The target is FliW, a flagellar assembly factor from an Armatimonadota bacterium. The site is built mostly from loops, with hydrophobic side chains also contributed by strands and a helical segment.

The target sequence, which may be one domain of the protein: MRVETTRFGPLEIEEATVLYLDRGLLGFGQYHRYVLLQSDENSPFRWLQCLDEPSLAFVVADPLQWFPDYTVHLSDADAAELELTGPDDAGICVVVTLPSRLEEMTANLLGPIIINVRTRRAAQVVLDDPRYHTRHPLVSGAPQRVPSAA

The starting design, a 68-residue minibinder: MSEAEKELKEFLATVSSLSEEAKKYIIEAYREGKLGITDKIVKKFLSNPLKREILILWLDQKFFEHNN

Structure prediction before any mutation:
Amino acid sequence: MRVETTRFGPLEIEEATVLYLDRGLLGFGQYHRYVLLQSDENSPFRWLQCLDEPSLAFVVADPLQWFPDYTVHLSDADAAELELTGPDDAGICVVVTLPSRLEEMTANLLGPIIINVRTRRAAQVVLDDPRYHTRHPLVSGAPQRVPSAA
Amino acid sequence: MSEAEKELKEFLATVSSLSEEAKKYIIEAYREGKLGITDKIVKKFLSNPLKREILILWLDQKFFEHNN
Repeated sequence: MRVETTRFGPLEIEEATVLYLDRGLLGFGQYHRYVLLQSDENSPFRWLQCLDEPSLAFVVADPLQWFPDYTVHLSDADAAELELTGPDDAGICVVVTLPSRLEEMTANLLGPIIINVRTRRAAQVVLDDPRYHTRHPLVSGAPQRVPSAA
Repeated sequence: MSEAEKELKEFLATVSSLSEEAKKYIIEAYREGKLGITDKIVKKFLSNPLKREILILWLDQKFFEHNN
């Protein structure tokens, strides 16, 4: 199928690769059809491209690349909505925010995108785990500052 | 040419996902003190593979914004 994208121009994709988000992404609930695009096989980043709005795309990443202890415990309701039967059924990615300053690049670990790899149904879910927030730095540490010793 | 500029040029030469036009833009921005690409930033982000990938993604985005 043909997909128009602002970033990559027109693309041909296989219909079997389309992801279906019934609830959409937070703030973008009207858009339901997406595809994952990879421009470099060695890149830890992919683009989640909307099929119905060419200018709408999100940078996503595998959170385990930067946060090896990252653990997702889905609610029974979220697992049922996605028809998940176990951890082998699910792919996980997180939205990455590209800020004006390179060092401020962050990942949303609170709201991962969970993908049923068999059905290609997906959802952005909100975790109930106090370790996770919407802006985890990909670059360890803030810009250098002198901490107060007192 | 500074050591940081030499390192940046050598790195960009290895990045096939960036166009030659993008690489030229990045080097010019570095020389002009634009985009926040300081010597400290270059040394920090070239220090390991994951930081290099963060830098590539961010630079590609800045070139995209420049052209759009």

All structures here are computed rather than measured, and each effect comes from comparing predicted interfaces.

At the start, the binder's fourth helix lays Ile54, Leu57 and Trp58 against a hydrophobic surface that includes the target's Phe45, Leu98 and Met105. Its third helix sits beside the target's Glu103. Each trial mutates the baseline, meaning the best design so far, and is compared with it.

What happens when F64K puts a lysine near the end of the fourth helix? The mutation is predicted to diminish binding sharply. The binder's Phe64 rests against the target's Thr6 and Arg7, while lysine gives up that packing and brings a positive charge close to the arginine. Both changes probably hurt, and a new hydrogen bond from the binder's Ser17 to the target's Asp40 does not compensate.

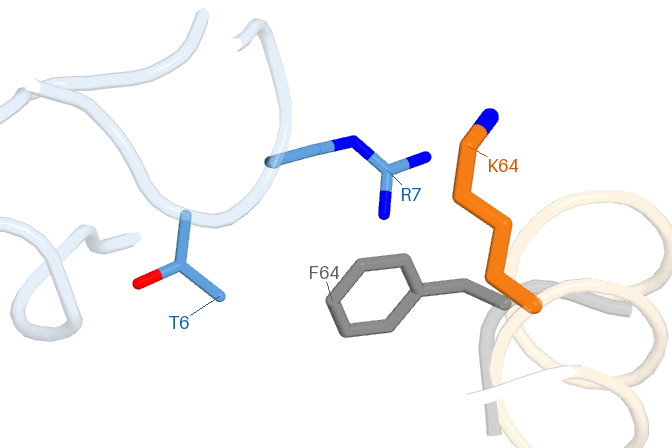
F64K is shown with the old side chain in gray, the new one in orange, and the target's Thr6 and Arg7 in blue. In every panel, a dashed line is a polar contact in that particular model; some don't hold up in repeat predictions, and the text doesn't count them.

How does the pair K44E/F64Y fare? It is predicted to be harmless but no improvement, so the baseline stays. Reversing the charge at binder position 44, on the third helix, removes a salt bridge to the target's Glu103, while Tyr64 keeps a ring against the target's Arg7. The binder's Lys62 also gains a hydrogen bond to the target backbone at Pro99, so gains and losses may cancel.

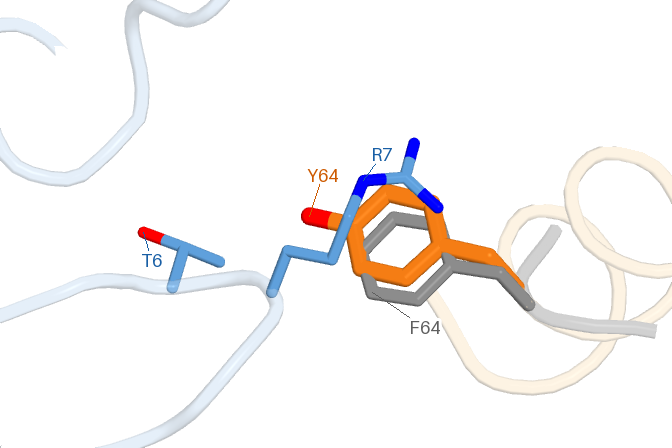
F64Y is shown beside the target's Thr6 and Arg7.

What about a negative charge near that arginine, with F64D? The calculation strongly disfavors it. Aspartate could in principle pair with the target's Arg7, but the binder can no longer be placed reliably. The likely lesson is that a short, charged side chain cannot replace the broad face of a ring.

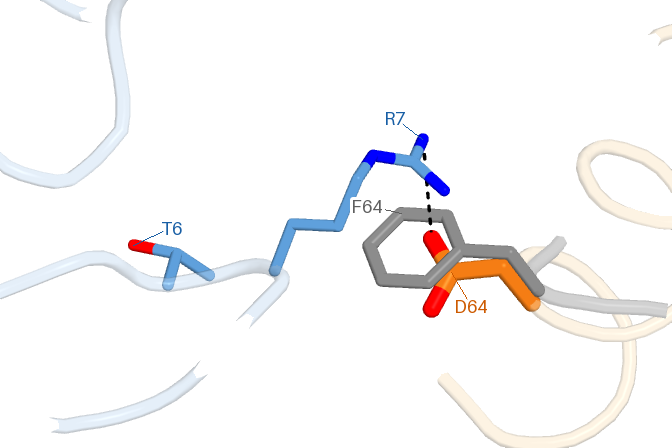
F64D appears with the target's Thr6 and Arg7.

What does W58I do in the middle of the fourth helix? It is predicted to be very harmful. The binder's Trp58 lies against the target's Leu102 and Met105 and hydrogen bonds to the backbone of Pro99. The mutant's position is too uncertain to read contacts from, but isoleucine is smaller and its side chain cannot form that bond.

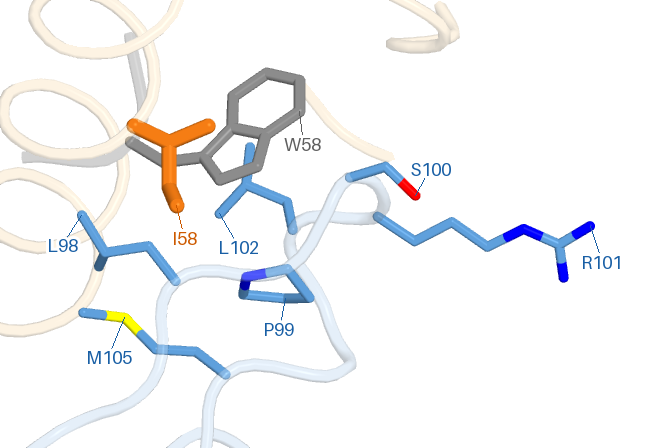
W58I is drawn with target residues including Pro99, Leu102 and Met105.

How does L57W/K62Q compare with the baseline? Predicted binding falls steeply. The binder's Leu57 nestles among the target's Phe45, Val59, Leu98 and Met105, whereas Lys62 only grazes the target's Pro99 and Ser100. An oversized tryptophan is the natural suspect, though there is no dependable model of this complex and the two mutations are not separated.

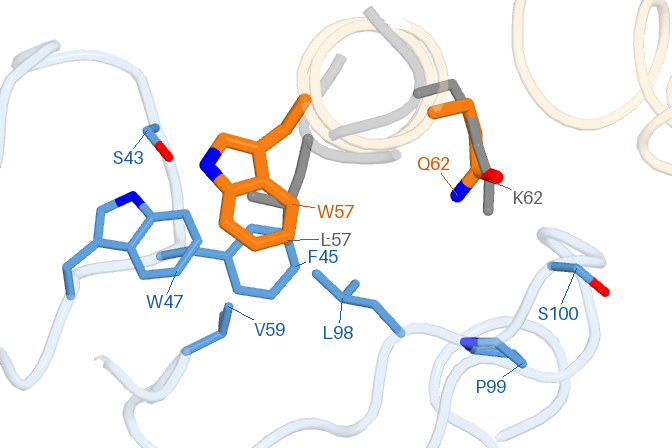
L57W/K62Q is shown with target residues including Phe45, Val59, Leu98, Pro99 and Ser100.

What if L50Y/I54W puts two aromatic rings early in the fourth helix? This pair is heavily disfavored by the calculation. In the baseline, Leu50 touches the target's Trp66, and Ile54 meets the target's Phe45, Met105 and Leu138. The mutant has no trustworthy placement, perhaps because one or both rings need more room than the surface offers.

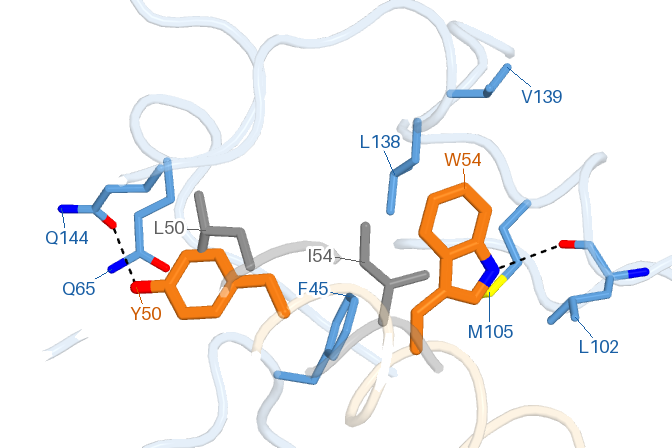
L50Y/I54W appears among target residues including Phe45, Met105, Leu138 and Val139.

How does the design respond to D60Y? The mutation is predicted to diminish binding. The binder's Asp60 hardly reaches the target's Arg7, while tyrosine lies against both Arg7 and Trp47 and hydrogen bonds to the arginine's backbone. However, the binder's Gln61 loses its own hydrogen bond to Arg7, and Trp58 parts from the target's Met105. The new contacts seem to cost more than they bring.

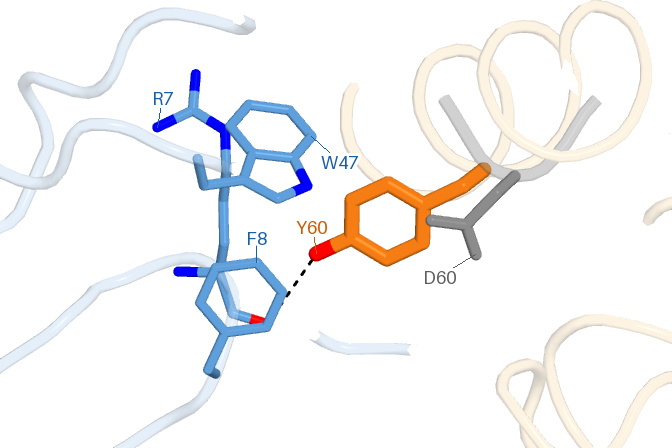
D60Y is shown with the target's Arg7, Phe8 and Trp47.

What comes of E53I, which replaces a binder glutamate lying near the target's Asp40? It is predicted to be harmful. Isoleucine removes the close pairing of negative charges and extends contact from the target's Pro44 to its Ser43 and Phe45. Yet the binder's Leu57 and Trp58 both lose touch with the target's Met105, which may outweigh the local gain.

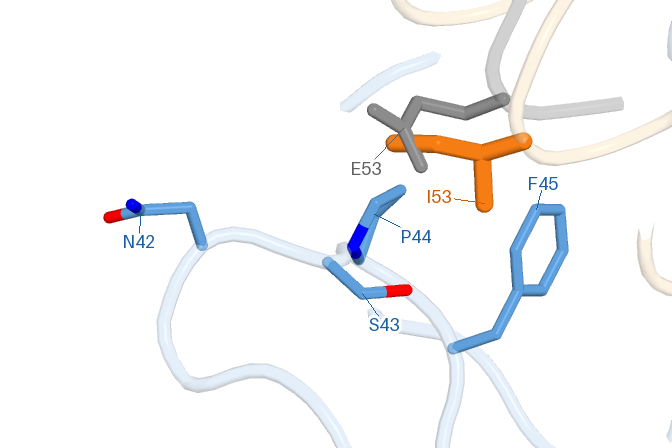
E53I is drawn beside the target's Asn42, Ser43, Pro44 and Phe45.

Does L57F change predicted binding? Yes, it diminishes it. Phenylalanine retains leucine's contacts with the target's Phe45, Val59 and Leu98 and adds Trp47, but neither it nor the binder's Trp58 now touches the target's Met105. Together with the earlier tryptophan, this suggests that leucine fits here better than a bulky ring.

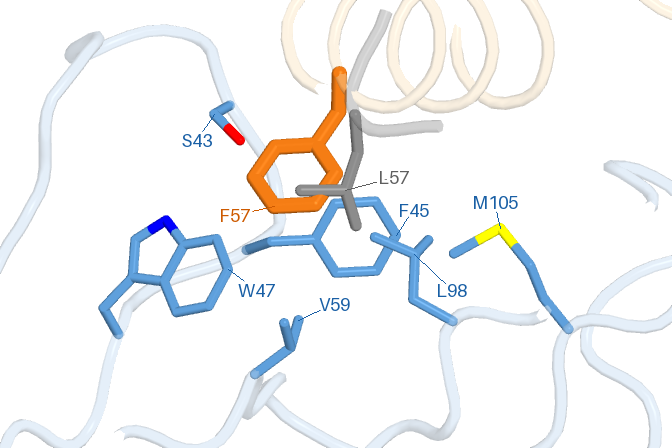
L57F appears with target residues including Phe45, Trp47, Val59, Leu98 and Met105.

What is the effect of I41K/F64N? The calculation disfavors it by a wide margin. On the third helix, Lys41 turns a packing contact with the target's Glu103 into a salt bridge. Asn64 still touches the target's Arg7 but loses Thr6, and the binder's Trp58 leaves the target's Met105 and shifts its hydrogen bond from Pro99 to Ser100. Losing the ring at position 64 is a plausible cause, although the pair cannot establish that.

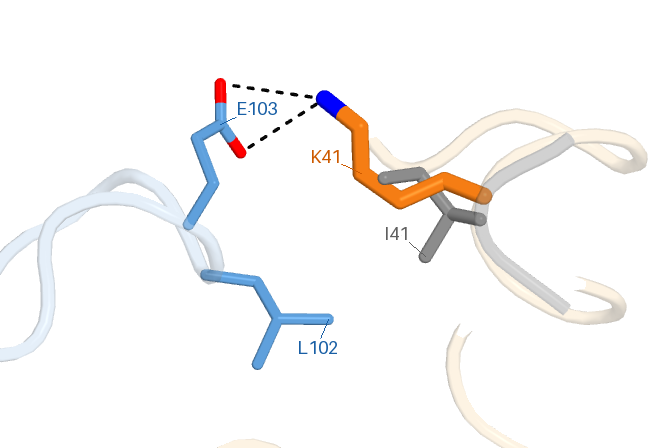
I41K is shown next to the target's Leu102 and Glu103.

What happens when F64W enlarges that ring? Predicted binding is essentially unchanged, and phenylalanine stays. Tryptophan lies against the target's Arg7 without touching Thr6, much as tyrosine does. A large aromatic face beside the arginine appears to matter more than the threonine contact.

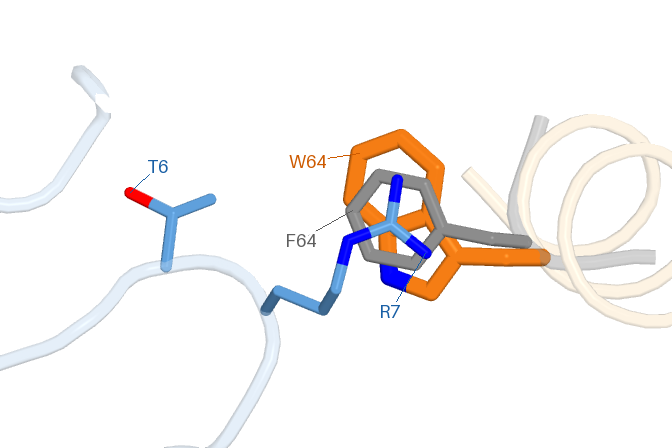
F64W is drawn with the target's Thr6 and Arg7.

How does K40R, a swap of one positive residue for another on the third helix, turn out? It is predicted to boost binding and becomes part of the baseline. Neither lysine nor arginine makes a consistent contact with the target here, so the contacts do not explain the gain.

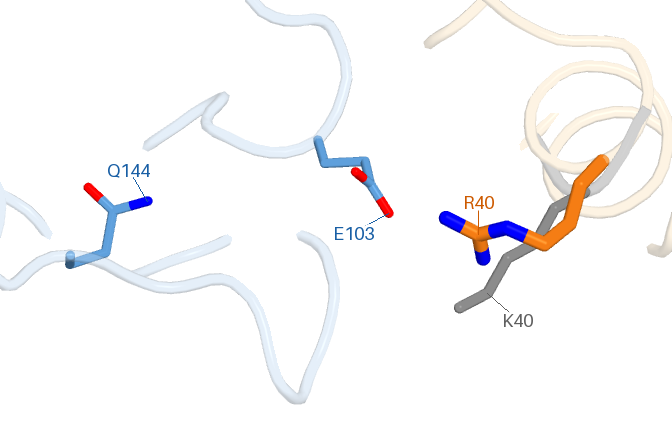
K40R appears with the target's Glu103 and Gln144.

With Arg40 in place, what does F45V/F64H do? The pair is disfavored by the calculation. The binder's own Phe45 touches the target's Leu102, Glu103 and Val139, and the smaller valine drops Glu103, as does the salt bridge from the binder's Lys44. His64 keeps the target's Arg7 but not Thr6. New contacts from the fourth helix to the target's Pro44 and Val139 do not make up the difference, and either mutation could be responsible.

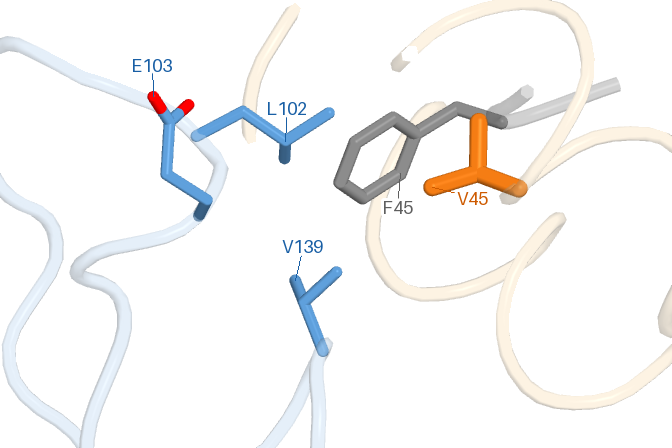
F45V in the binder is shown with the target's Leu102, Glu103 and Val139.

What about L55V, at a binder position that only brushes the target's Leu102? A large loss of binding is predicted. Both Val55 and the binder's Ile54 now settle against Leu102, but Ile41 and Lys44 on the third helix lose their hold on the target's Glu103. Valine is shorter and less suited to helices than leucine, so it may alter how the two helices sit.

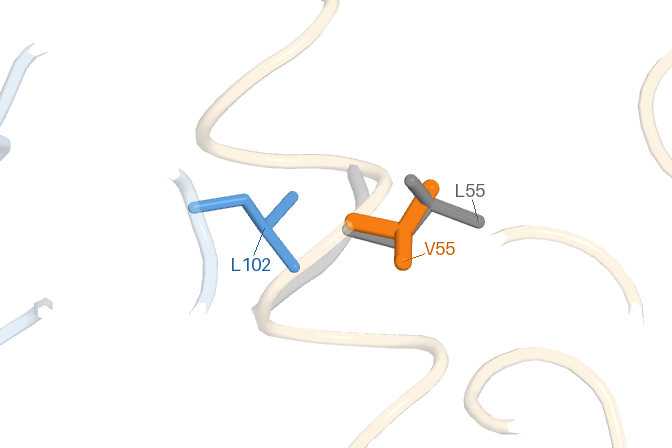
L55V is drawn beside the target's Leu102.

How does L57F/F64I fare? It is predicted to be very harmful. Phe57 again misses the target's Met105, and Ile64 touches the target's Arg7 with no ring to offer. The binder's Ile41 and Lys44 also disengage from the target's Glu103. L57F alone is unfavorable on the earlier baseline, and F64I probably adds to the damage.

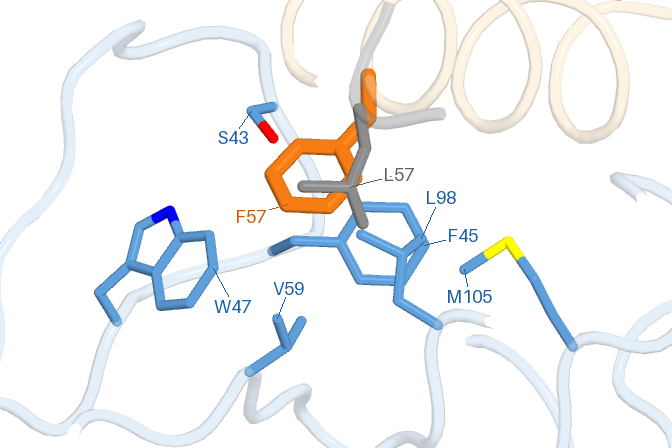
L57F is shown among target residues including Phe45, Trp47, Leu98 and Met105.

What follows when K44F trades a charge on the third helix for a ring? The mutation is predicted to be helpful and is carried forward with K40R. The salt bridge to the target's Glu103 disappears, and Phe44 instead lies along the target's Val139, Gly141, Ala142 and Pro143, a largely nonpolar stretch that plausibly suits a flat hydrophobic side chain. The binder's Arg40 now touches Pro143 too, and the backbone of its Gly36 hydrogen bonds to the target's Arg145.

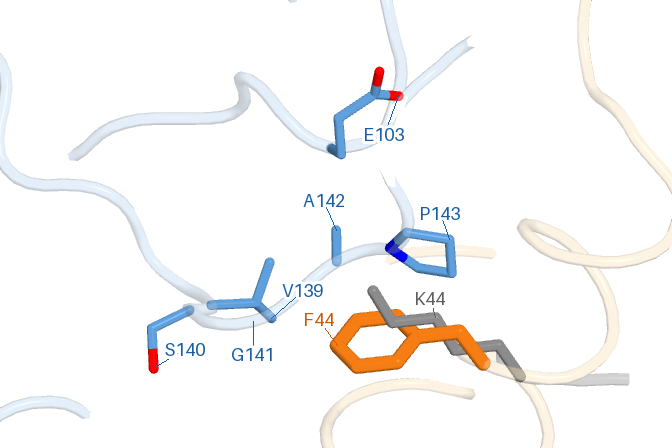
K44F appears with the target's Glu103 and the stretch from Val139 to Pro143.

Does E53Q, which removes a charge while keeping the shape, make a difference? It is predicted to be neutral and is not kept. Glutamine stays against the target's Pro44 and ends the like-charge pairing with the target's Asp40. Since neither this nor isoleucine helps, that repulsion is probably a minor burden.

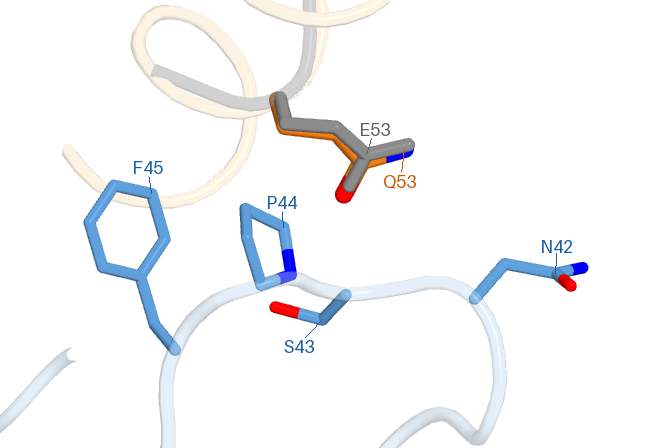
E53Q is shown with the target's Asn42, Ser43, Pro44 and Phe45.

How does F64W behave on the current baseline? Again the calculation has no real preference, so Phe64 remains. Tryptophan covers the target's Arg7, while the contact with Thr6 and one between the binder's Leu57 and the target's Val59 lapse at little apparent cost.

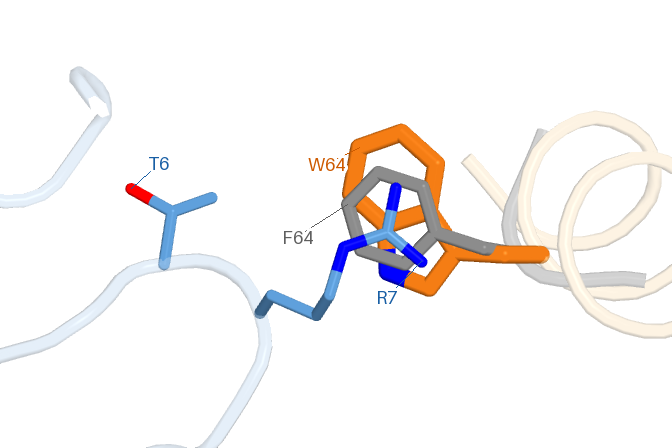
F64W appears next to the target's Thr6 and Arg7.

What does I41L/I54M do, with one hydrophobic swap on each contacting helix? The pair is predicted to boost binding and joins the baseline. Where Ile41 only skims the target, Leu41 rests against its Glu103 and Arg145. Met54 keeps the target's Phe45, Met105 and Leu138 and exchanges Trp66 for Val139. The binder's Leu50, Lys51 and Leu55 gain contacts as well, although its Leu57 and Trp58 leave Met105, so those contacts are evidently not essential. More flexible side chains may let the helices settle better, but neither mutation can be credited alone.

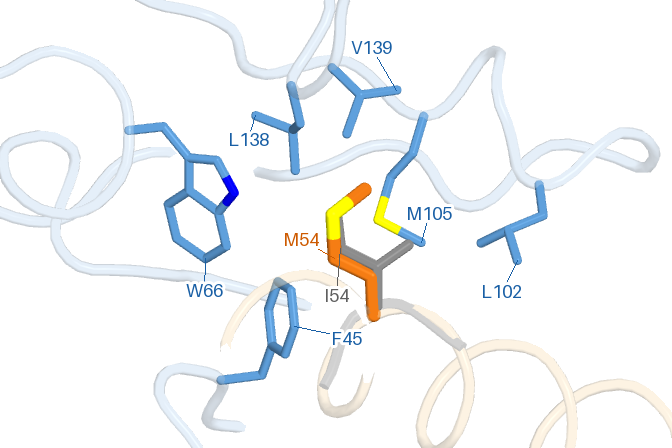
I54M is drawn with target residues including Phe45, Met105, Leu138 and Val139.

The best design overall is K40R/I41L/K44F/I54M, which has a confidently modelled interface and is strongly favored over the start.

Its sequence: MSEAEKELKEFLATVSSLSEEAKKYIIEAYREGKLGITDRLVKFFLSNPLKREMLILWLDQKFFEHNN

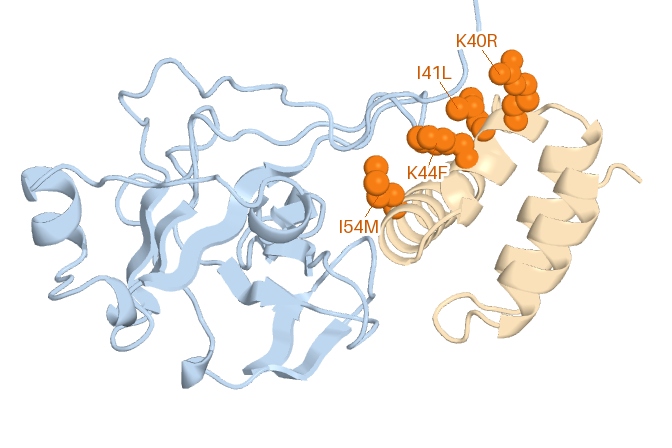
The whole final complex is shown with the target in pale blue, the binder in pale orange, and side chains that differ from the start as orange spheres.

Against FliW, the predictions favor a fourth helix with closely fitted hydrophobic side chains. Met54 and Leu57 cover the patch around the target's Phe45, and Leu55 is best left as it is. Trp58 combines packing with hydrogen bonding to the target backbone at Pro99 and Ser100. Beside the target's Arg7, the preferred arrangement is a hydrogen bond from Gln61 and a large aromatic residue at position 64, where tryptophan, and apparently tyrosine, can stand in for phenylalanine.

On the third helix, the predictions favor Arg40, Leu41 (tested together with Met54), Phe44 and Phe45, with nonpolar packing along the target's Val139 to Pro143 preferred to a salt bridge with Glu103. They argue against charged or nonaromatic residues at binder position 64, rings at 57, enlarging 50 and 54 together, and shrinking 55 or 58. Tyrosine at 60 and isoleucine at 53 are also best avoided, as their added contacts come with losses elsewhere in the modelled interface.